Designing a minibinder against carbon monoxide dehydrogenase

The target was carbon monoxide dehydrogenase from Chloroflexota, possibly a single domain of it.

Target sequence: MPAPCVRFTGRSFGCAGESIVRVEGSYDFDVPRQDVWDALRSPEFLSSCIPGAHEVRTNGHDSYDLTVSVQVAGFTGNASANIAVADEVELESYRLTIEGRGAGVGVKGEGALEFTEIDGERTRVDVDGDAKVSGFAARLSQPLLRGAAKMMMNDFFGRLKSKLENT

Starting binder: SREERREKALKVSKDFVEKQFGEKAEAEIVVDDPDLIVVMVTVKHEGKEYIFFFPFEFDENGNQVSFSIFFFEHNN

Predicted starting complex, target first:
Amino acid sequence: MPAPCVRFTGRSFGCAGESIVRVEGSYDFDVPRQDVWDALRSPEFLSSCIPGAHEVRTNGHDSYDLTVSVQVAGFTGNASANIAVADEVELESYRLTIEGRGAGVGVKGEGALEFTEIDGERTRVDVDGDAKVSGFAARLSQPLLRGAAKMMMNDFFGRLKSKLENT
Amino acid sequence: SREERREKALKVSKDFVEKQFGEKAEAEIVVDDPDLIVVMVTVKHEGKEYIFFFPFEFDENGNQVSFSIFFFEHNN
């Protein structure tokens, strides 16, 4: 059901409570492409790269639901997300969609991941996509949204890299 | 009064984070609209950085009508 864009703000029309953020990055791994591919396609491995993630559930057809709960210094943050994979070309690429919400923020992202062998022992993953943000986040400046999104993406892939390259 | 709202939002957000973490924090207003002030607070604790967003929503009379907190951990 498409929501009427009269969302509680009392303003007339406009899904004006949304901002679109371009998201892109390139990440190198000192492991074979198969290892990176398997890790990114593993719900358990994915959740280990997200602080506070738990209750990872597969919804068949390459869809995952996850719940995030973080407690630090008396603060509790909760979020939930769905991640879906489509247009998979084994070991080469796939498309990704993410729908998440928590703490007054909603995110709907989509993009593509491309896997390239740098050589037989190293891999590059290129990420390219867009994210629609809602809630108070839609009111943040584009540079801030881009910076925050980049930080989150860098942290995820940094954890992925650490877990794959070290034990 | 708008300057008073900004000063109060900054102080409340910064003080709350500093009290909970026992660390010095930095606060900055990143949205300042008639109906919404968002404060970003950054604190370092035990080798990690945390970034908080405190949205303060206001009605037409300037009264605060909602409060929420969004935060995430930054390791790099």

Every structure and outcome here reflects a computed prediction of the interface, and none was measured in a laboratory.

Mutant 1. The starting binder received F52W, F53L, F72P and N75Q. On its third strand, F52 had touched target F75, and F53 target F136 and L140. F72, on the fourth strand, had met target M151 and M152, while loop residue N75 grazed target D155 and R159. With these edits applied, predicted binding was greatly reduced. The binder shifted, L53 only skimmed the target, and the other new residues made no lasting contact. Proline lacks a backbone NH and may have disrupted the strand.

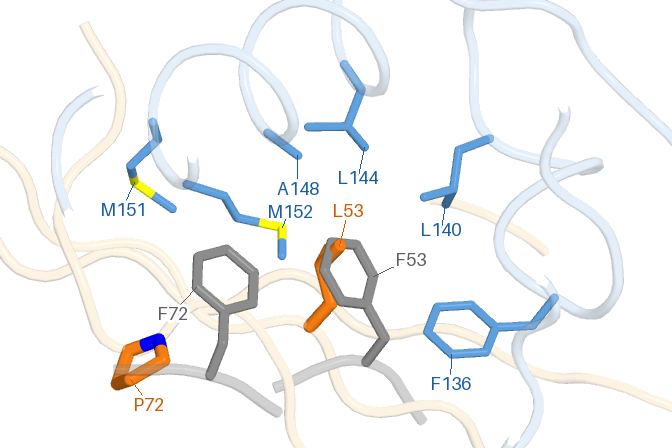
F53L and F72P near target F136, L140, M151 and M152, with old side chains gray, new ones orange and target residues blue. The close-ups each come from a single predicted structure, whose polar contacts are dashed; the text counts only contacts that most of the models share.

Mutant 2. L36F and P55G were made in the starting binder, where L36 on the second strand lay against target R139 and P55 on the third against target F136. For this pair, modelled binding got much worse, and no reliable placement emerged. Glycine may have loosened the strand and removed nonpolar surface, or the new ring may have crowded its neighbors.

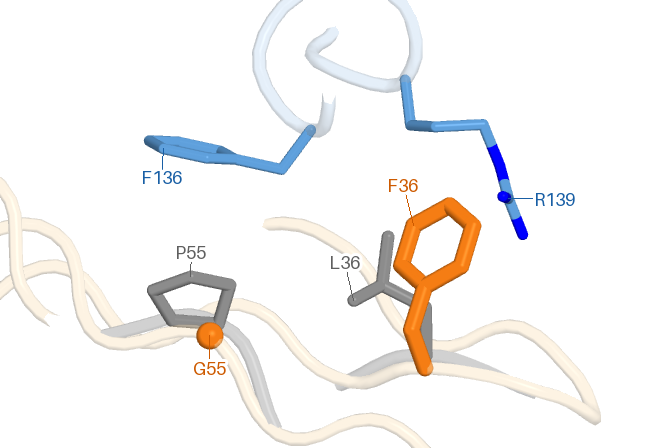
L36F and P55G, overlaid on the earlier pose, with target F136 and R139.

Mutant 3. F16L changed a residue of the binder's helix that touched target F75, and F72Y changed the ring against target M151 and M152. The predicted status was improved affinity over the starting binder, making this the current lead. L16 still reached F75. Y72 kept both methionines and added a hydrogen bond to target D155. A hydroxyl suits a nonpolar patch bordered by an acid and plausibly helped, although the edits were not tested separately.

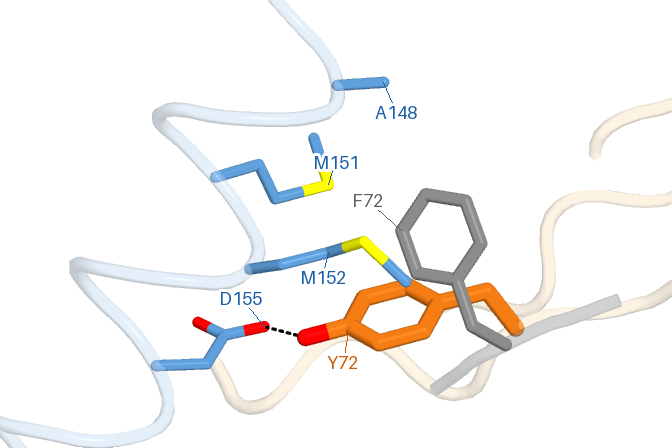
F72Y with target A148, M151, M152 and D155.

Mutant 4. F54W, P55A and E57Y altered the current lead's third strand, and S68D its fourth. Of the old residues, only P55 had touched the target steadily, at F136. Introducing these edits raised predicted binding, and the mutant became the current lead. W54 reached target F75, A55 retained F136, D68 settled against target A103 and G104, and Y57 brushed G104 and F136. Some contacts elsewhere lapsed, including binder I69 with F75. Recruiting idle positions probably broadened the interface, but no single edit could be credited.

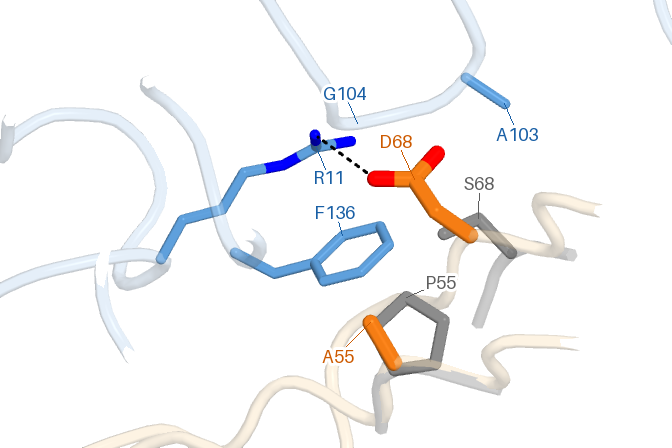
S68D and P55A with target R11, A103, G104 and F136.

Mutant 5. V31Q and F53M replaced a first-strand valine against target R139 and L140, and the ring against target F136 and L140. The pair severely compromised computed affinity, and the binder could not be positioned with confidence. Both edits put flexible side chains beside L140, one of them polar, which may have weakened a snug hydrophobic fit.

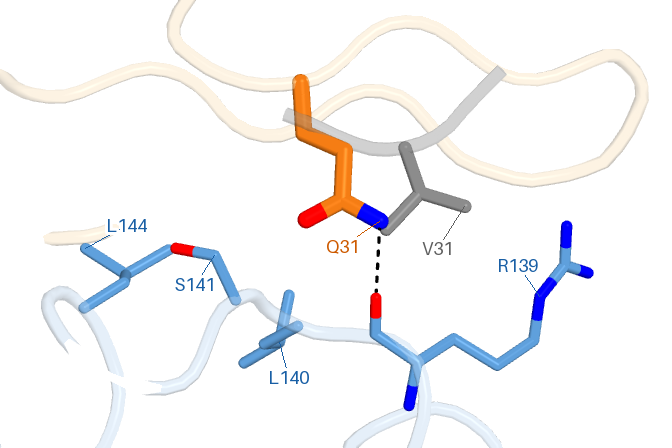
V31Q with target R139, L140, S141 and L144.

Mutant 6. The edits were D33L, I51L, D68S and E73D. Binder D33 had formed a salt bridge with target R139, I51 had touched target M151, and D68 target A103 and G104. E73 by then only grazed target P51, V70, D155 and R159. With these in place, expected binding was sharply reduced. L33 lay against R139 but could not pair with its charge, and L51, S68 and D73 made only faint contact. The lost salt bridge and looser packing probably added up.

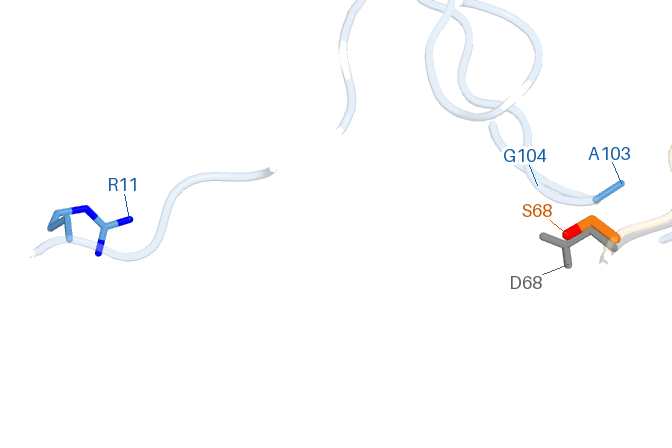
D68S with target R11, A103 and G104.

Mutant 7. L16Y, W54F, Y57E and E73P came together. Binder W54 had rested on target F75, which L16 now only skimmed. Y57 had lightly touched target G104 and F136, and E73 the area around target R159. Here modelled binding got far worse, with no dependable pose. Positions 54 and 57 merely returned to residues that earlier designs had accommodated, so suspicion fell more on the bulky Y16 or on another proline in the fourth strand.

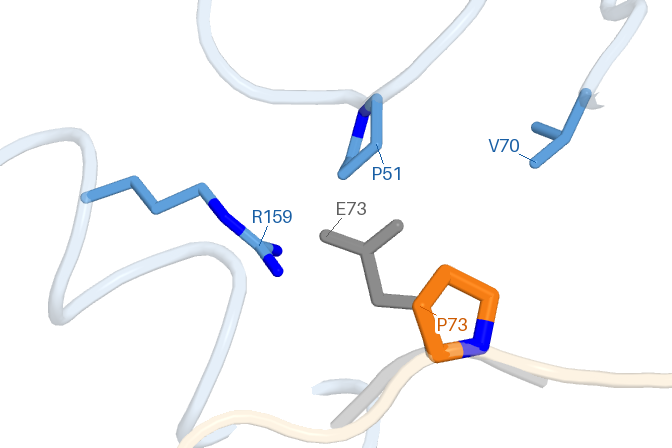
E73P, overlaid on the earlier pose, with target P51, V70 and R159.

Mutant 8. This mutant carried A55L, E60M, D68Q and F71W. Binder A55 had touched target F136, loop residue E60 nothing consistently, and D68 target A103 and G104. F71 had nestled among target V70, V72, F75, T76 and G77. Predicted affinity stood far below that of the current lead. W71 kept those neighbors and added target Q71, L55 still met F136, and M60 stayed idle. Q68 only brushed the target, and binder L36 lost F136. These modest changes did not explain so large a drop.

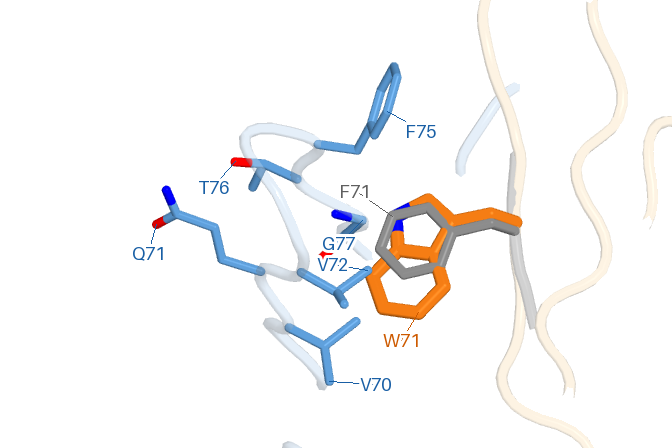
F71W with target V70, Q71, V72, F75, T76 and G77.

Mutant 9. D35N, Y57L, I69T and F70M were combined. Binder loop residue D35 had formed a salt bridge with target R139, and F70 had lain against target V105 and F136. Y57 had grazed target G104 and F136, and I69 target A103. Introducing the set lowered predicted binding steeply and left the placement uncertain. Asparagine has aspartate's shape without its charge, and methionine lacks a flat ring, so either loss could have mattered.

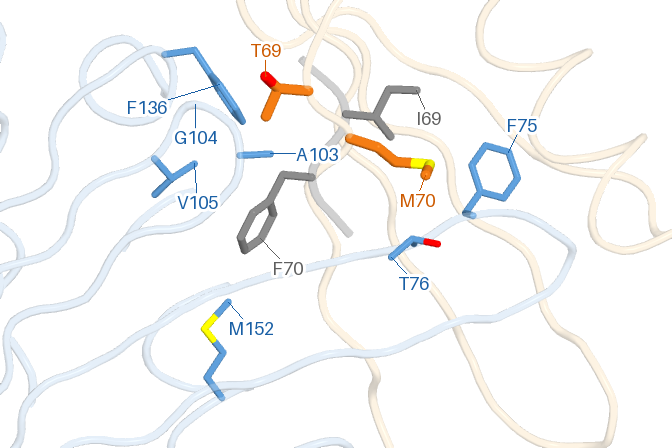
F70M and I69T, overlaid on the earlier pose, with target F75, A103, V105 and F136.

Mutant 10. F52Y and F70N changed the binder rings against target F75 and against target V105 and F136, respectively. These edits compromised modelled affinity. Y52 touched target V72 instead of F75, which binder Q20 and F21 also lost. N70 kept F136 and hydrogen-bonded to the backbone of target A103, but gave up V105. The new bond apparently did not repay the disturbed hydrophobic packing.

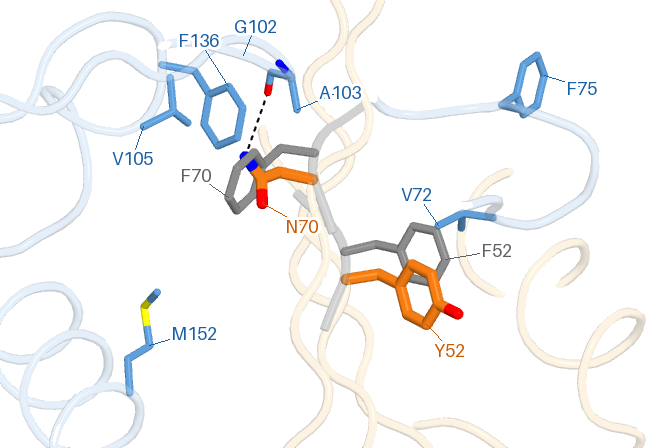
F70N and F52Y with target V72, F75, A103, V105 and F136.

Mutant 11. L16G and F21I both lay in the binder's helix, where L16 had skimmed target F75 and F21 had covered target V72, A73 and F75. With both applied, predicted binding was roughly maintained, and the current lead stayed. G16 remained marginal and I21 still met V72 and F75, although binder Q20 lost its hydrogen bond to A73. Position 16 seemed to contribute little, and a branched hydrophobe apparently sufficed at 21.

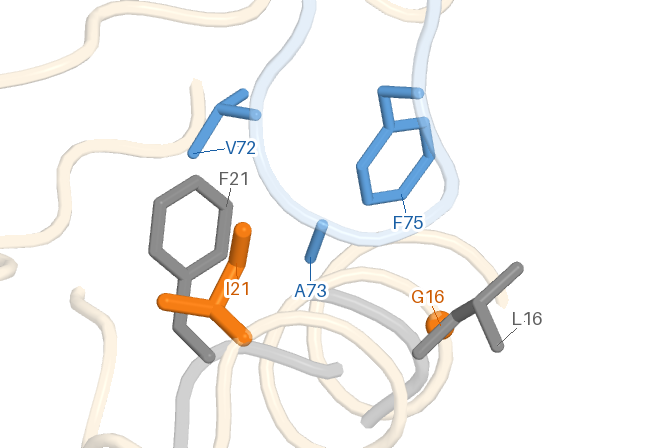
F21I and L16G with target V72, A73 and F75.

Mutant 12. The edits were Q20Y, D33Q, D35N and Y50V. Binder Q20 had touched target A73 and F75, hydrogen-bonding to the A73 backbone. D33 and D35 had paired with target R139, and Y50 had touched target V72. For this combination, computed binding got much worse, and no convincing complex formed. Neutralizing both partners of R139 was a plausible cause, though the changes beside V72 and A73 may have contributed.

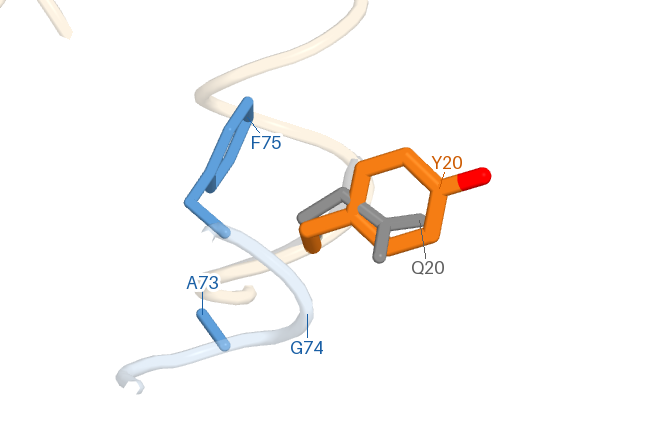
Q20Y, overlaid on the earlier pose, with target A73, G74 and F75.

Mutant 13. Q20F replaced the same glutamine beside target A73 and F75, and V31D the valine against target R139 and L140. Predicted affinity was greatly diminished versus the current lead, with no trustworthy pose. An acid might seem suited to R139, but it would also have faced nonpolar L140. Since mutant 11 had tolerated losing the Q20 hydrogen bond, any harm at position 20 more likely came from the ring's bulk.

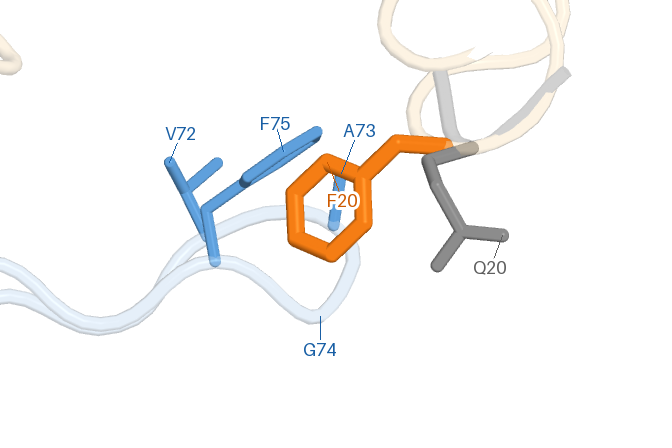
Q20F, overlaid on the earlier pose, with target V72, A73, G74 and F75.

Mutant 14. I51F and F70Y enlarged the binder residues against target M151 and against target V105 and F136, respectively. Introducing them left expected binding about intact, and the current lead was retained. Both new residues kept the old partners. Unlike methionine or asparagine, tyrosine preserved the ring at 70, which probably explained the tolerance.

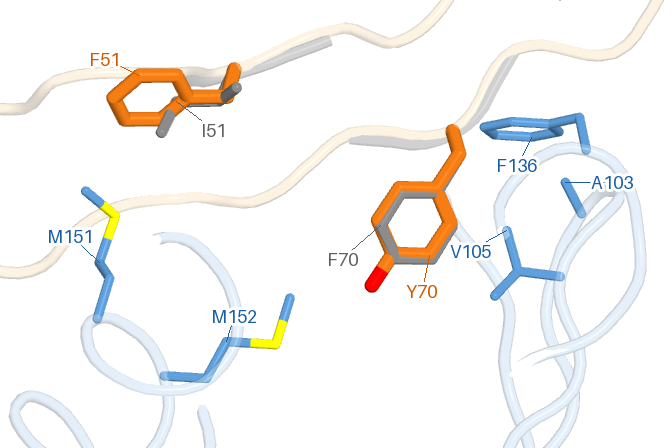
F70Y and I51F with target A103, V105, F136, M151 and M152.

Mutant 15. V31A, D35N, I51G and D68Q were made together. Binder V31 had touched target R139 and L140, D35 had paired with R139, I51 had met target M151, and D68 target A103 and G104. The set badly compromised predicted affinity, and the binder's position was unresolved. Trimming hydrophobic side chains while removing a salt bridge probably weakened several parts of the interface at once.

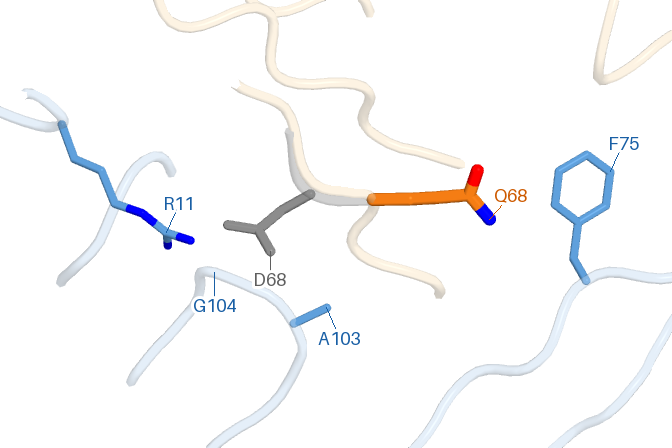
D68Q, overlaid on the earlier pose, with target R11, F75, A103 and G104.

The best design overall was mutant 4, which carried F16L, F54W, P55A, E57Y, S68D and F72Y. Its interface was modelled with confidence, and it was predicted to bind far better than the starting binder.

Final binder: SREERREKALKVSKDLVEKQFGEKAEAEIVVDDPDLIVVMVTVKHEGKEYIFFWAFYFDENGNQVSFDIFFYEHNN

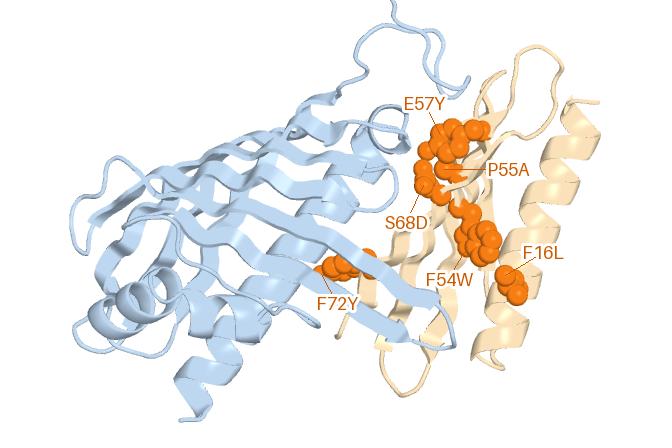
The final complex, with the target pale blue, the binder pale orange and side chains that differ from the start as orange spheres.

For this target, the predictions favored broad hydrophobic coverage with polar partners at the edges. Binder F21, Y50, F52, W54 and F71 surrounded target V72 and F75, and isoleucine also served at 21. Binder V30, V31, L36, V38, M40, F53, A55 and F70 covered target F136, L140 and L144. Position 70 accepted either phenylalanine or tyrosine, and position 51 either isoleucine or phenylalanine against target M151.

The favored polar features were acids at binder 33 and 35 for target R139, Y72 and H74 hydrogen-bonding to target D155, and D68 beside target A103 and G104. The predictions disfavored mutants that removed those acids, replaced V31 or F53, put a ring at 20, or introduced proline or glycine into the strands. Because edits always came in groups, each single-position preference remained an inference.